Shaping a minibinder against the chemotaxis protein CheA

How does a small protein hold on to a surface where oily side chains lie beside charged and polar ones? Covering the oily groups releases water, but burying a polar group is costly unless it finds a new partner. This is the problem posed by a largely helical site on the chemotaxis protein CheA from Aquisphaera.

The target sequence, which may be a single domain of the protein: MAVSDANSDMFREMFFEEARELLETLDSGLSGDGPPGDSPKRWDPVYRAAHSLKGAAAMVGLAGISQQALAMEKALGQLRTGAAAWGAEISQSLGGQRARLVELIDDEEKRFRAP

The starting binder, 94 residues long: SEEEEEVAELMDQFQEIADELGEMFRSGEATSEEVTAKANELTDFVADAVEETKGMEPQPELLKFMMKGALDLMKLSPSEHSDLIVKIGRTVQQ

The two are predicted to dock like this:
């Protein structure tokens, strides 16, 4: 019956709306010298955005997006604890990861909204 | 209906997990790892509920409430979790 599709569509709609906000947070946080502040805890909001995206994608069964968000979450976790420092190499790596995450999300949203 | 009762039961279970998370914040005794594990339990519960409600008639108000709550909890710092958990509890009670 089509009833299960209606509930699933509702959850996926909520995901894509939330993902848009979370991607904006990631983009802003990864720009320039990173988020404002002078301690590793300045990365908390960016880390939480990746964590939220991982969890939200998992809730709606989008494993590829969740796996990519997990990779970003791990890297941001190292920045958040001070185990890694912001610099050219990690900035480039996270920039590439964000670009892949955007591509995966765009692809899934295109499929979701296709006639 | 039986589907409405099932979703209501899911909502009660969701509230129970959310209440436990709220107690951890209010007590201040839970470690960061314990809070994270409880939040993951809530996220896992919602993922299971998404799967379990497939094939049911649309019940958007309760289901949206559960997913919105889980999404909001994942975005907030521990102190902000406490405020949201209180708000969730008051809404369910009304």

All structures and binding effects here are computed, not measured, and may be mistaken. Each candidate makes one mutation in the current lead, the best binder design so far, and is compared with it.

What happens on changing glutamine 59 to asparagine in the binder's third helix, where it only grazes the target's Asn7?

Prediction: The candidate ranks worse than the starting design and is dropped. It has no reliable modelled placement on the target, and so faint an original contact does not explain why.

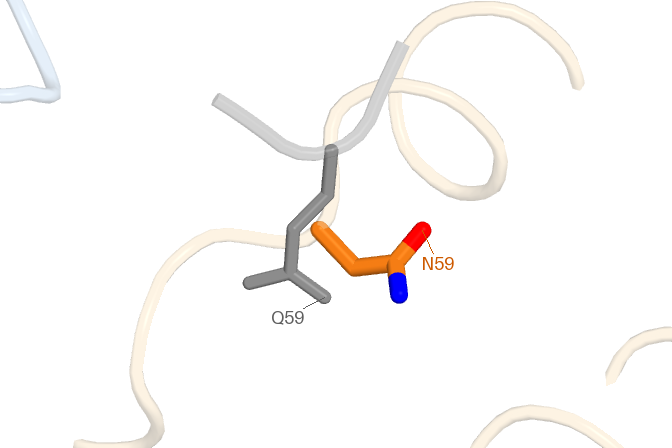
Glutamine 59 to asparagine, with the old side chain gray and the new one orange; target residues, blue in these close-ups, are too distant to be drawn here. The close-ups each come from a single predicted structure, whose polar contacts are dashed; a bond that most other predictions lack is treated as absent in the text.

The binder's Ala47, in the second helix, rests against the target's Met59. How does alanine 47 to valine fare?

Prediction: It ranks far worse, and the starting design stays. No trustworthy bound arrangement emerges. Valine's branched side chain may crowd the methionine or suit the helix less well than alanine.

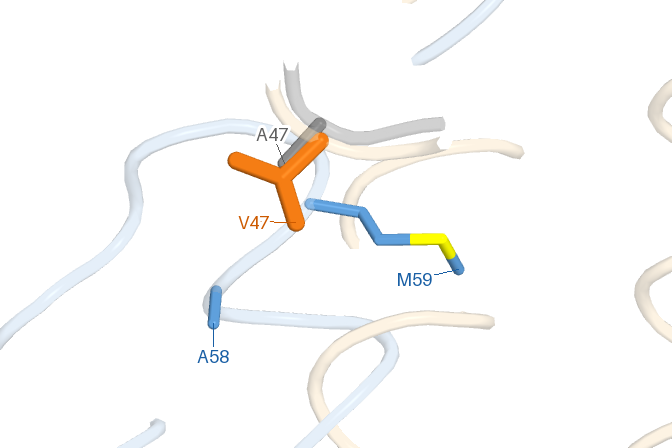
Alanine 47 to valine, laid onto the earlier design's pose, with target Ala58 and Met59.

In the third helix, the binder's Ala70 also touches target Met59. What comes of alanine 70 to tryptophan?

Prediction: This candidate outperforms the start in silico and becomes the current lead. The indole ring lies against target Ala56 and Met59, and the binder shifts. Its Thr43, Val46 and Ala47 leave that methionine, while its Gln93 reaches target Phe11 and Met59 and its Ser79 hydrogen-bonds to target Tyr47. The gain may come from both the broad nonpolar ring and the new seating.

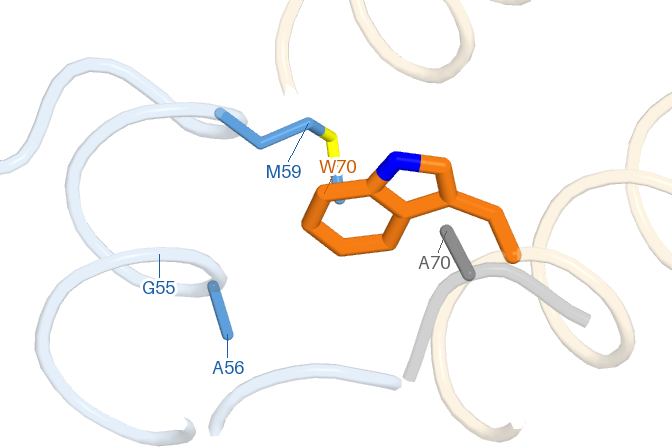
Alanine 70 to tryptophan, with target Gly55, Ala56 and Met59.

What about proline 78 to glycine, at a binder loop position that just brushes the target's His51?

Prediction: The ranking is about level, so the proline stays. Glycine makes only glancing contact with target Arg48 and His51, and the tie suggests that proline's rigidity is not essential here.

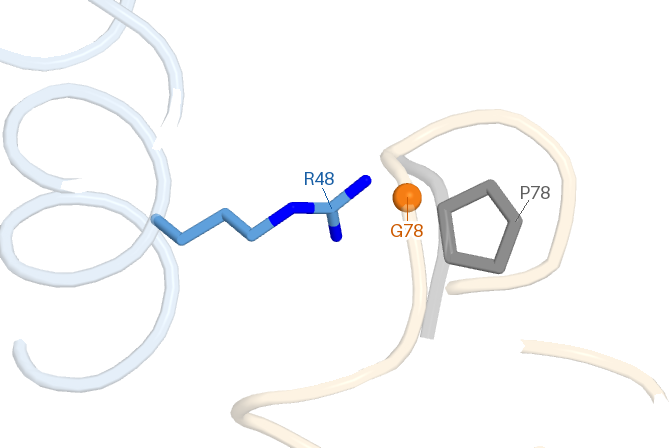
Proline 78 to glycine, with target Arg48.

The binder's Gln93, in the fourth helix, touches target Phe11 and Met59 and hydrogen-bonds to the latter's backbone. How does glutamine 93 to phenylalanine compare?

Prediction: It ranks about the same and is not adopted. The ring keeps only the contact with target Phe11. As the binder shifts, its Leu71 gains target Met14 and Ala56, its Lys75 gains target Ser52, and its Trp70 loses target Ala56. New packing may offset the missing hydrogen bond.

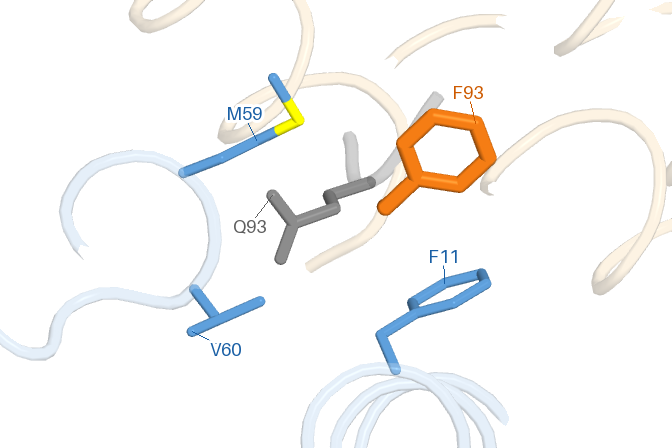
Glutamine 93 to phenylalanine, with target Phe11, Met59 and Val60.

What follows from methionine 74 to valine, where the binder's third helix covers target Ser52 and Gly55?

Prediction: The ranking hardly moves, and the current lead stands. Valine reaches the serine but not the glycine, so a shorter nonpolar side chain seems adequate.

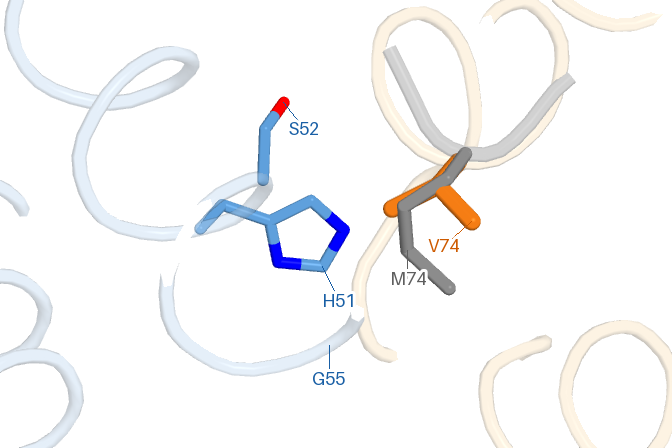
Methionine 74 to valine, with target His51, Ser52 and Gly55.

The binder's loop residue Ser77 has a backbone hydrogen bond to target Arg48 and a side-chain one to target His51. What does serine 77 to alanine do?

Prediction: It underperforms in silico and is set aside. Both bonds disappear, leaving a faint touch on the arginine, although binder Leu71 gains target Met14. The hydroxyl probably helps hold this loop against the target.

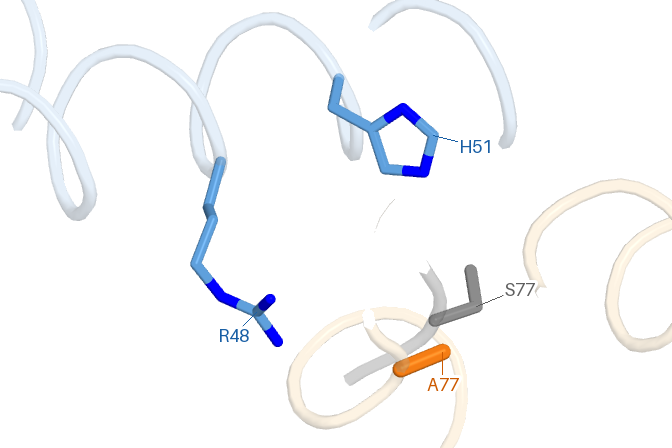
Serine 77 to alanine, with target Arg48 and His51.

How does the design respond to glycine 89 to alanine, in the binder's fourth helix and only just within reach of target Met59?

Prediction: It ranks better, and Ala89 joins Trp70 in the current lead. The alanine has no lasting target contact, but binder Leu71 gains target Met59, and binder Met74 gains target Ala56 and a backbone hydrogen bond to target His51. Binder Gln93 stops packing against target Met59. The benefit looks indirect, perhaps because alanine steadies a helix better than flexible glycine.

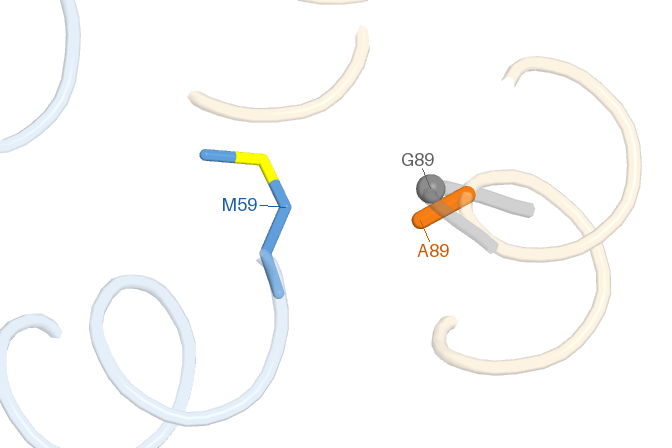
Glycine 89 to alanine, with target Met59.

The binder's Leu63, in the third helix, leans on target Phe11. What is the effect of leucine 63 to arginine?

Prediction: The candidate ranks far worse and cannot be placed on the target with confidence, so leucine remains. A likely cause is the cost of stripping water from a charged group at an oily contact.

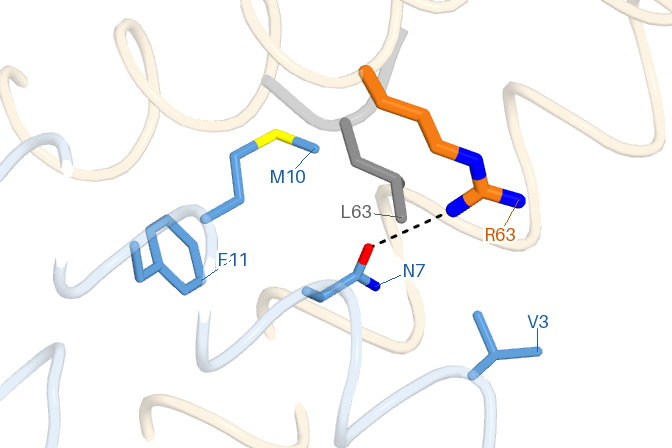
Leucine 63 to arginine, with target Val3, Asn7, Met10 and Phe11.

What about glutamine 93 to arginine, where the binder touches target Phe11 and bonds to the backbone of target Met59?

Prediction: It underperforms by a wide margin in silico and is discarded. Arginine keeps both interactions and also packs against the methionine. However, binder Leu71 loses target Met59, and binder Met74 loses target Gly55 and exchanges its backbone bond to target His51 for simple packing. A positive charge beside this nonpolar patch may unsettle the wider interface.

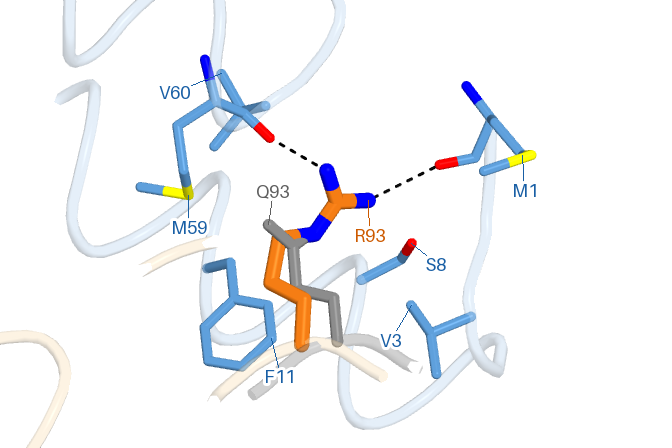
Glutamine 93 to arginine, with target residues including Ser8, Phe11, Met59 and Val60.

The binder's Lys54 sits in a loop with no persistent target contact. How does lysine 54 to phenylalanine rank?

Prediction: Far worse, with no dependable bound structure, so lysine is kept. The contacts offer no explanation; an oily ring might disturb the loop's shape.

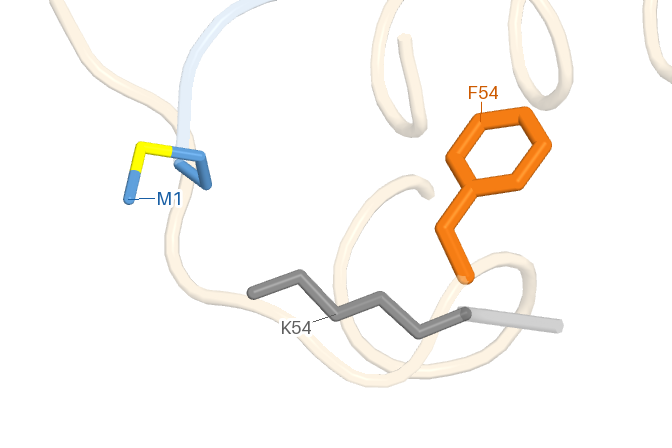
Lysine 54 to phenylalanine, laid onto the earlier design's pose, with target Met1.

The binder's Met74 now covers target Ser52, Gly55 and Ala56, with a backbone hydrogen bond to target His51. What results from methionine 74 to lysine?

Prediction: The mutation ranks far worse and is rejected. Lysine hydrogen-bonds to the histidine but gives up the packing. Binder Val92 gains target Phe11, while binder Leu71 loses target Met59 and binder Ser77 loses its backbone bond to target His51. Since valine is tolerated in an earlier lead, charge is a likelier problem than the loss of methionine itself.

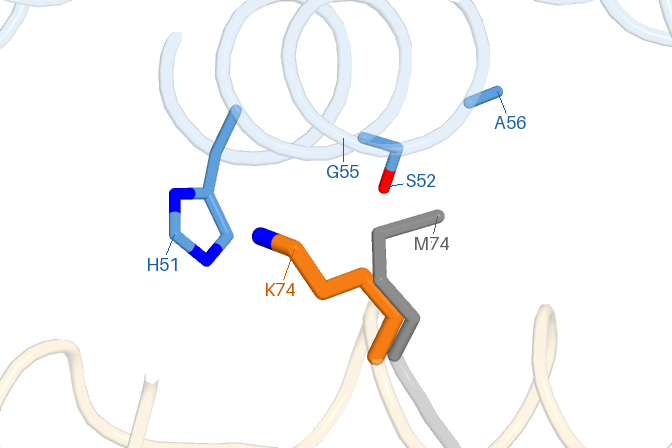
Methionine 74 to lysine, with target His51, Ser52, Gly55 and Ala56.

What happens with proline 78 to valine, now that this binder loop residue has no regular target partner?

Prediction: The two designs roughly tie, and proline is retained. Valine skims target His51. Binder Pro60 and Leu63 gain contacts around target Met10, while binder Lys68, Trp70 and Met74 lose some packing. These changes may cancel out.

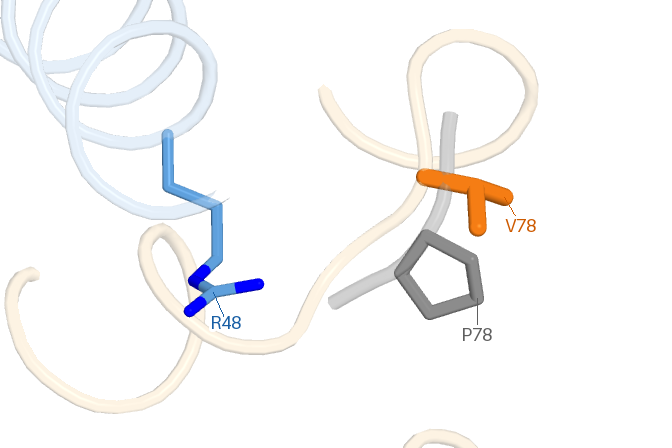
Proline 78 to valine, with target Arg48.

The binder's Met67, in the third helix, nestles among target Phe11, Met14 and Met59. How does methionine 67 to phenylalanine fare?

Prediction: It ranks far better and becomes the current lead, keeping Trp70 and Ala89. The ring holds the same partners and adds target Val60. Binder Leu71 trades target Met59 for Glu18, binder Met74 trades target Ser52 for Met59, binder Val86 gains target Ala58, and binder Lys68 leaves target Met14. A broad, rigid ring probably fills this hydrophobic hollow more fully than a flexible chain.

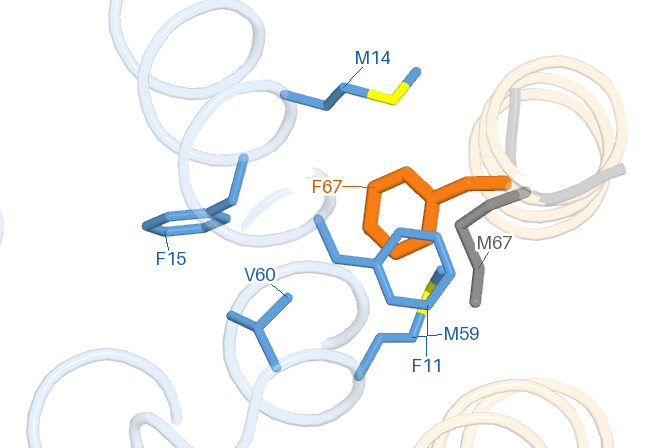
Methionine 67 to phenylalanine, with target Phe11, Met14, Phe15, Met59 and Val60.

With the binder's Phe67 against target Phe11, Met14, Met59 and Val60, what does phenylalanine 67 to valine do?

Prediction: It underperforms heavily in silico, so phenylalanine stays. Valine reaches only target Phe11 and Met14, and binder Val92 loses target Phe11. Being nonpolar is apparently not enough without the size to span the hollow.

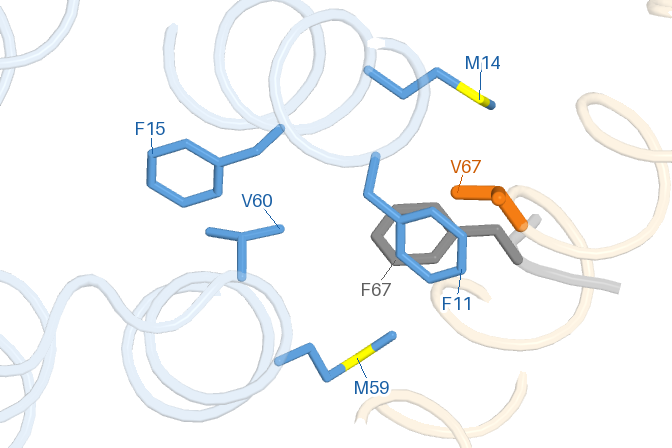
Phenylalanine 67 to valine, with target Phe11, Met14, Phe15, Met59 and Val60.

The binder's Ser77 now has backbone hydrogen bonds to target Arg48 and His51, plus its side-chain bond to the histidine. How does serine 77 to alanine compare in this setting?

Prediction: The candidate ranks worse and is not kept. This time the backbone bonds survive and only the side-chain bond goes, which points more directly to the hydroxyl.

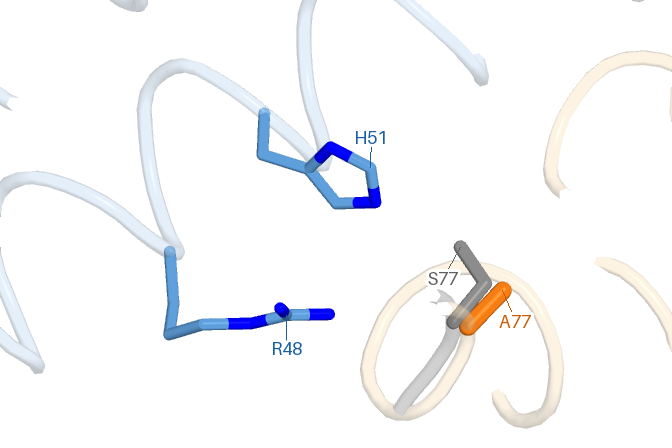
Serine 77 to alanine, with target Arg48 and His51.

What comes of glutamine 93 to lysine, where the binder still meets target Phe11 and bonds to the backbone of target Met59?

Prediction: Lysine underperforms in silico, leaving glutamine in place. It loses both interactions and only brushes target Ser8, Met59 and Val60, while binder Arg90 comes away from target Met59. As with arginine, positive charge seems a poor match here.

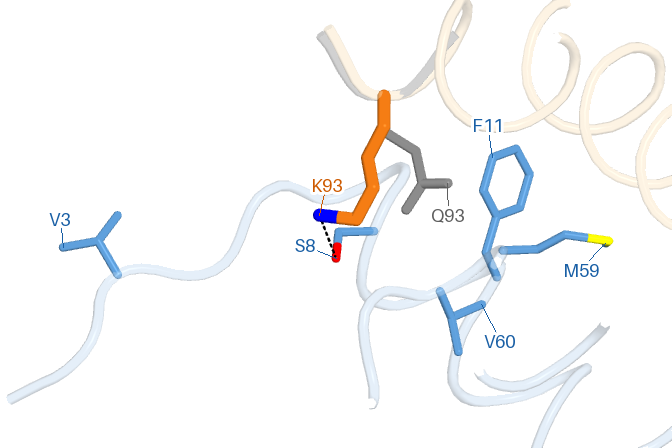
Glutamine 93 to lysine, with target Val3, Ser8, Phe11, Met59 and Val60.

What is the effect of serine 77 to valine, where the binder's backbone bonds to target Arg48 and His51 and its hydroxyl to that histidine?

Prediction: It ranks worse, and serine remains. Valine preserves the backbone bonds but, like alanine, cannot form the side-chain one. Added nonpolar bulk appears to be no substitute.

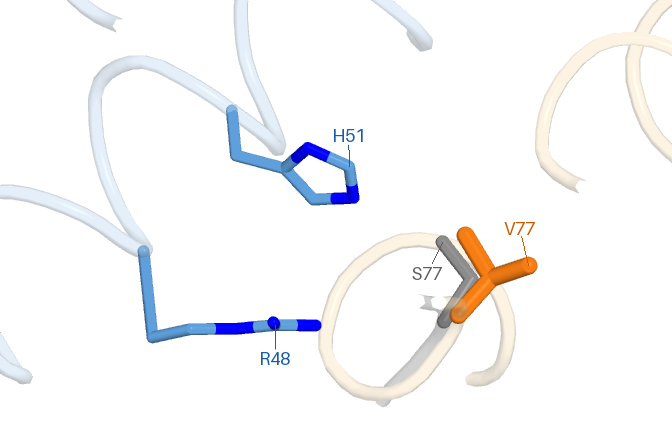
Serine 77 to valine, with target Arg48 and His51.

The best design overall combines alanine 70 to tryptophan, glycine 89 to alanine and methionine 67 to phenylalanine. It ranks far better than the start, and its interface is predicted with confidence.

Its sequence: SEEEEEVAELMDQFQEIADELGEMFRSGEATSEEVTAKANELTDFVADAVEETKGMEPQPELLKFMFKGWLDLMKLSPSEHSDLIVKIARTVQQ

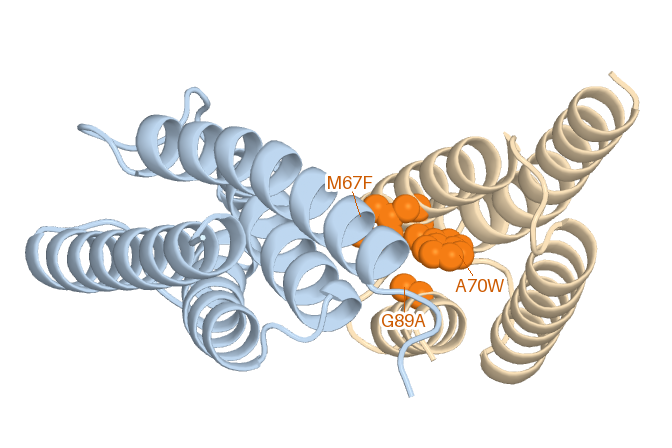
The final complex, with the target pale blue, the binder pale orange and the side chains that differ from the start as orange spheres.

What does this target want from a binder? The predictions favor a nonpolar face over the target's Phe11, Met14, Met59 and Val60. The binder's third helix supplies its center, with phenylalanine at 67, tryptophan at 70, leucines at 63 and 71, and a nonpolar residue such as methionine at 74. Its fourth helix adds Val86, Arg90, Val92, Gln93 and the helix-favoring Ala89, which touches target Met59 in the final model.

At the polar edge, the predictions favor serine at binder position 77, with its hydroxyl bonded to target His51. Binder Lys75 forms a modelled salt bridge with target Glu18, though no candidate tests it, and binder position 78 tolerates glycine or valine without gain.

The predictions disfavor positive charge at binder positions 63, 74 and 93, a small side chain at 67, and loss of the hydroxyl at 77. Valine at 47, phenylalanine at 54 and asparagine at 59 also rank poorly where tried, so positions outside the final interface are not necessarily free to change.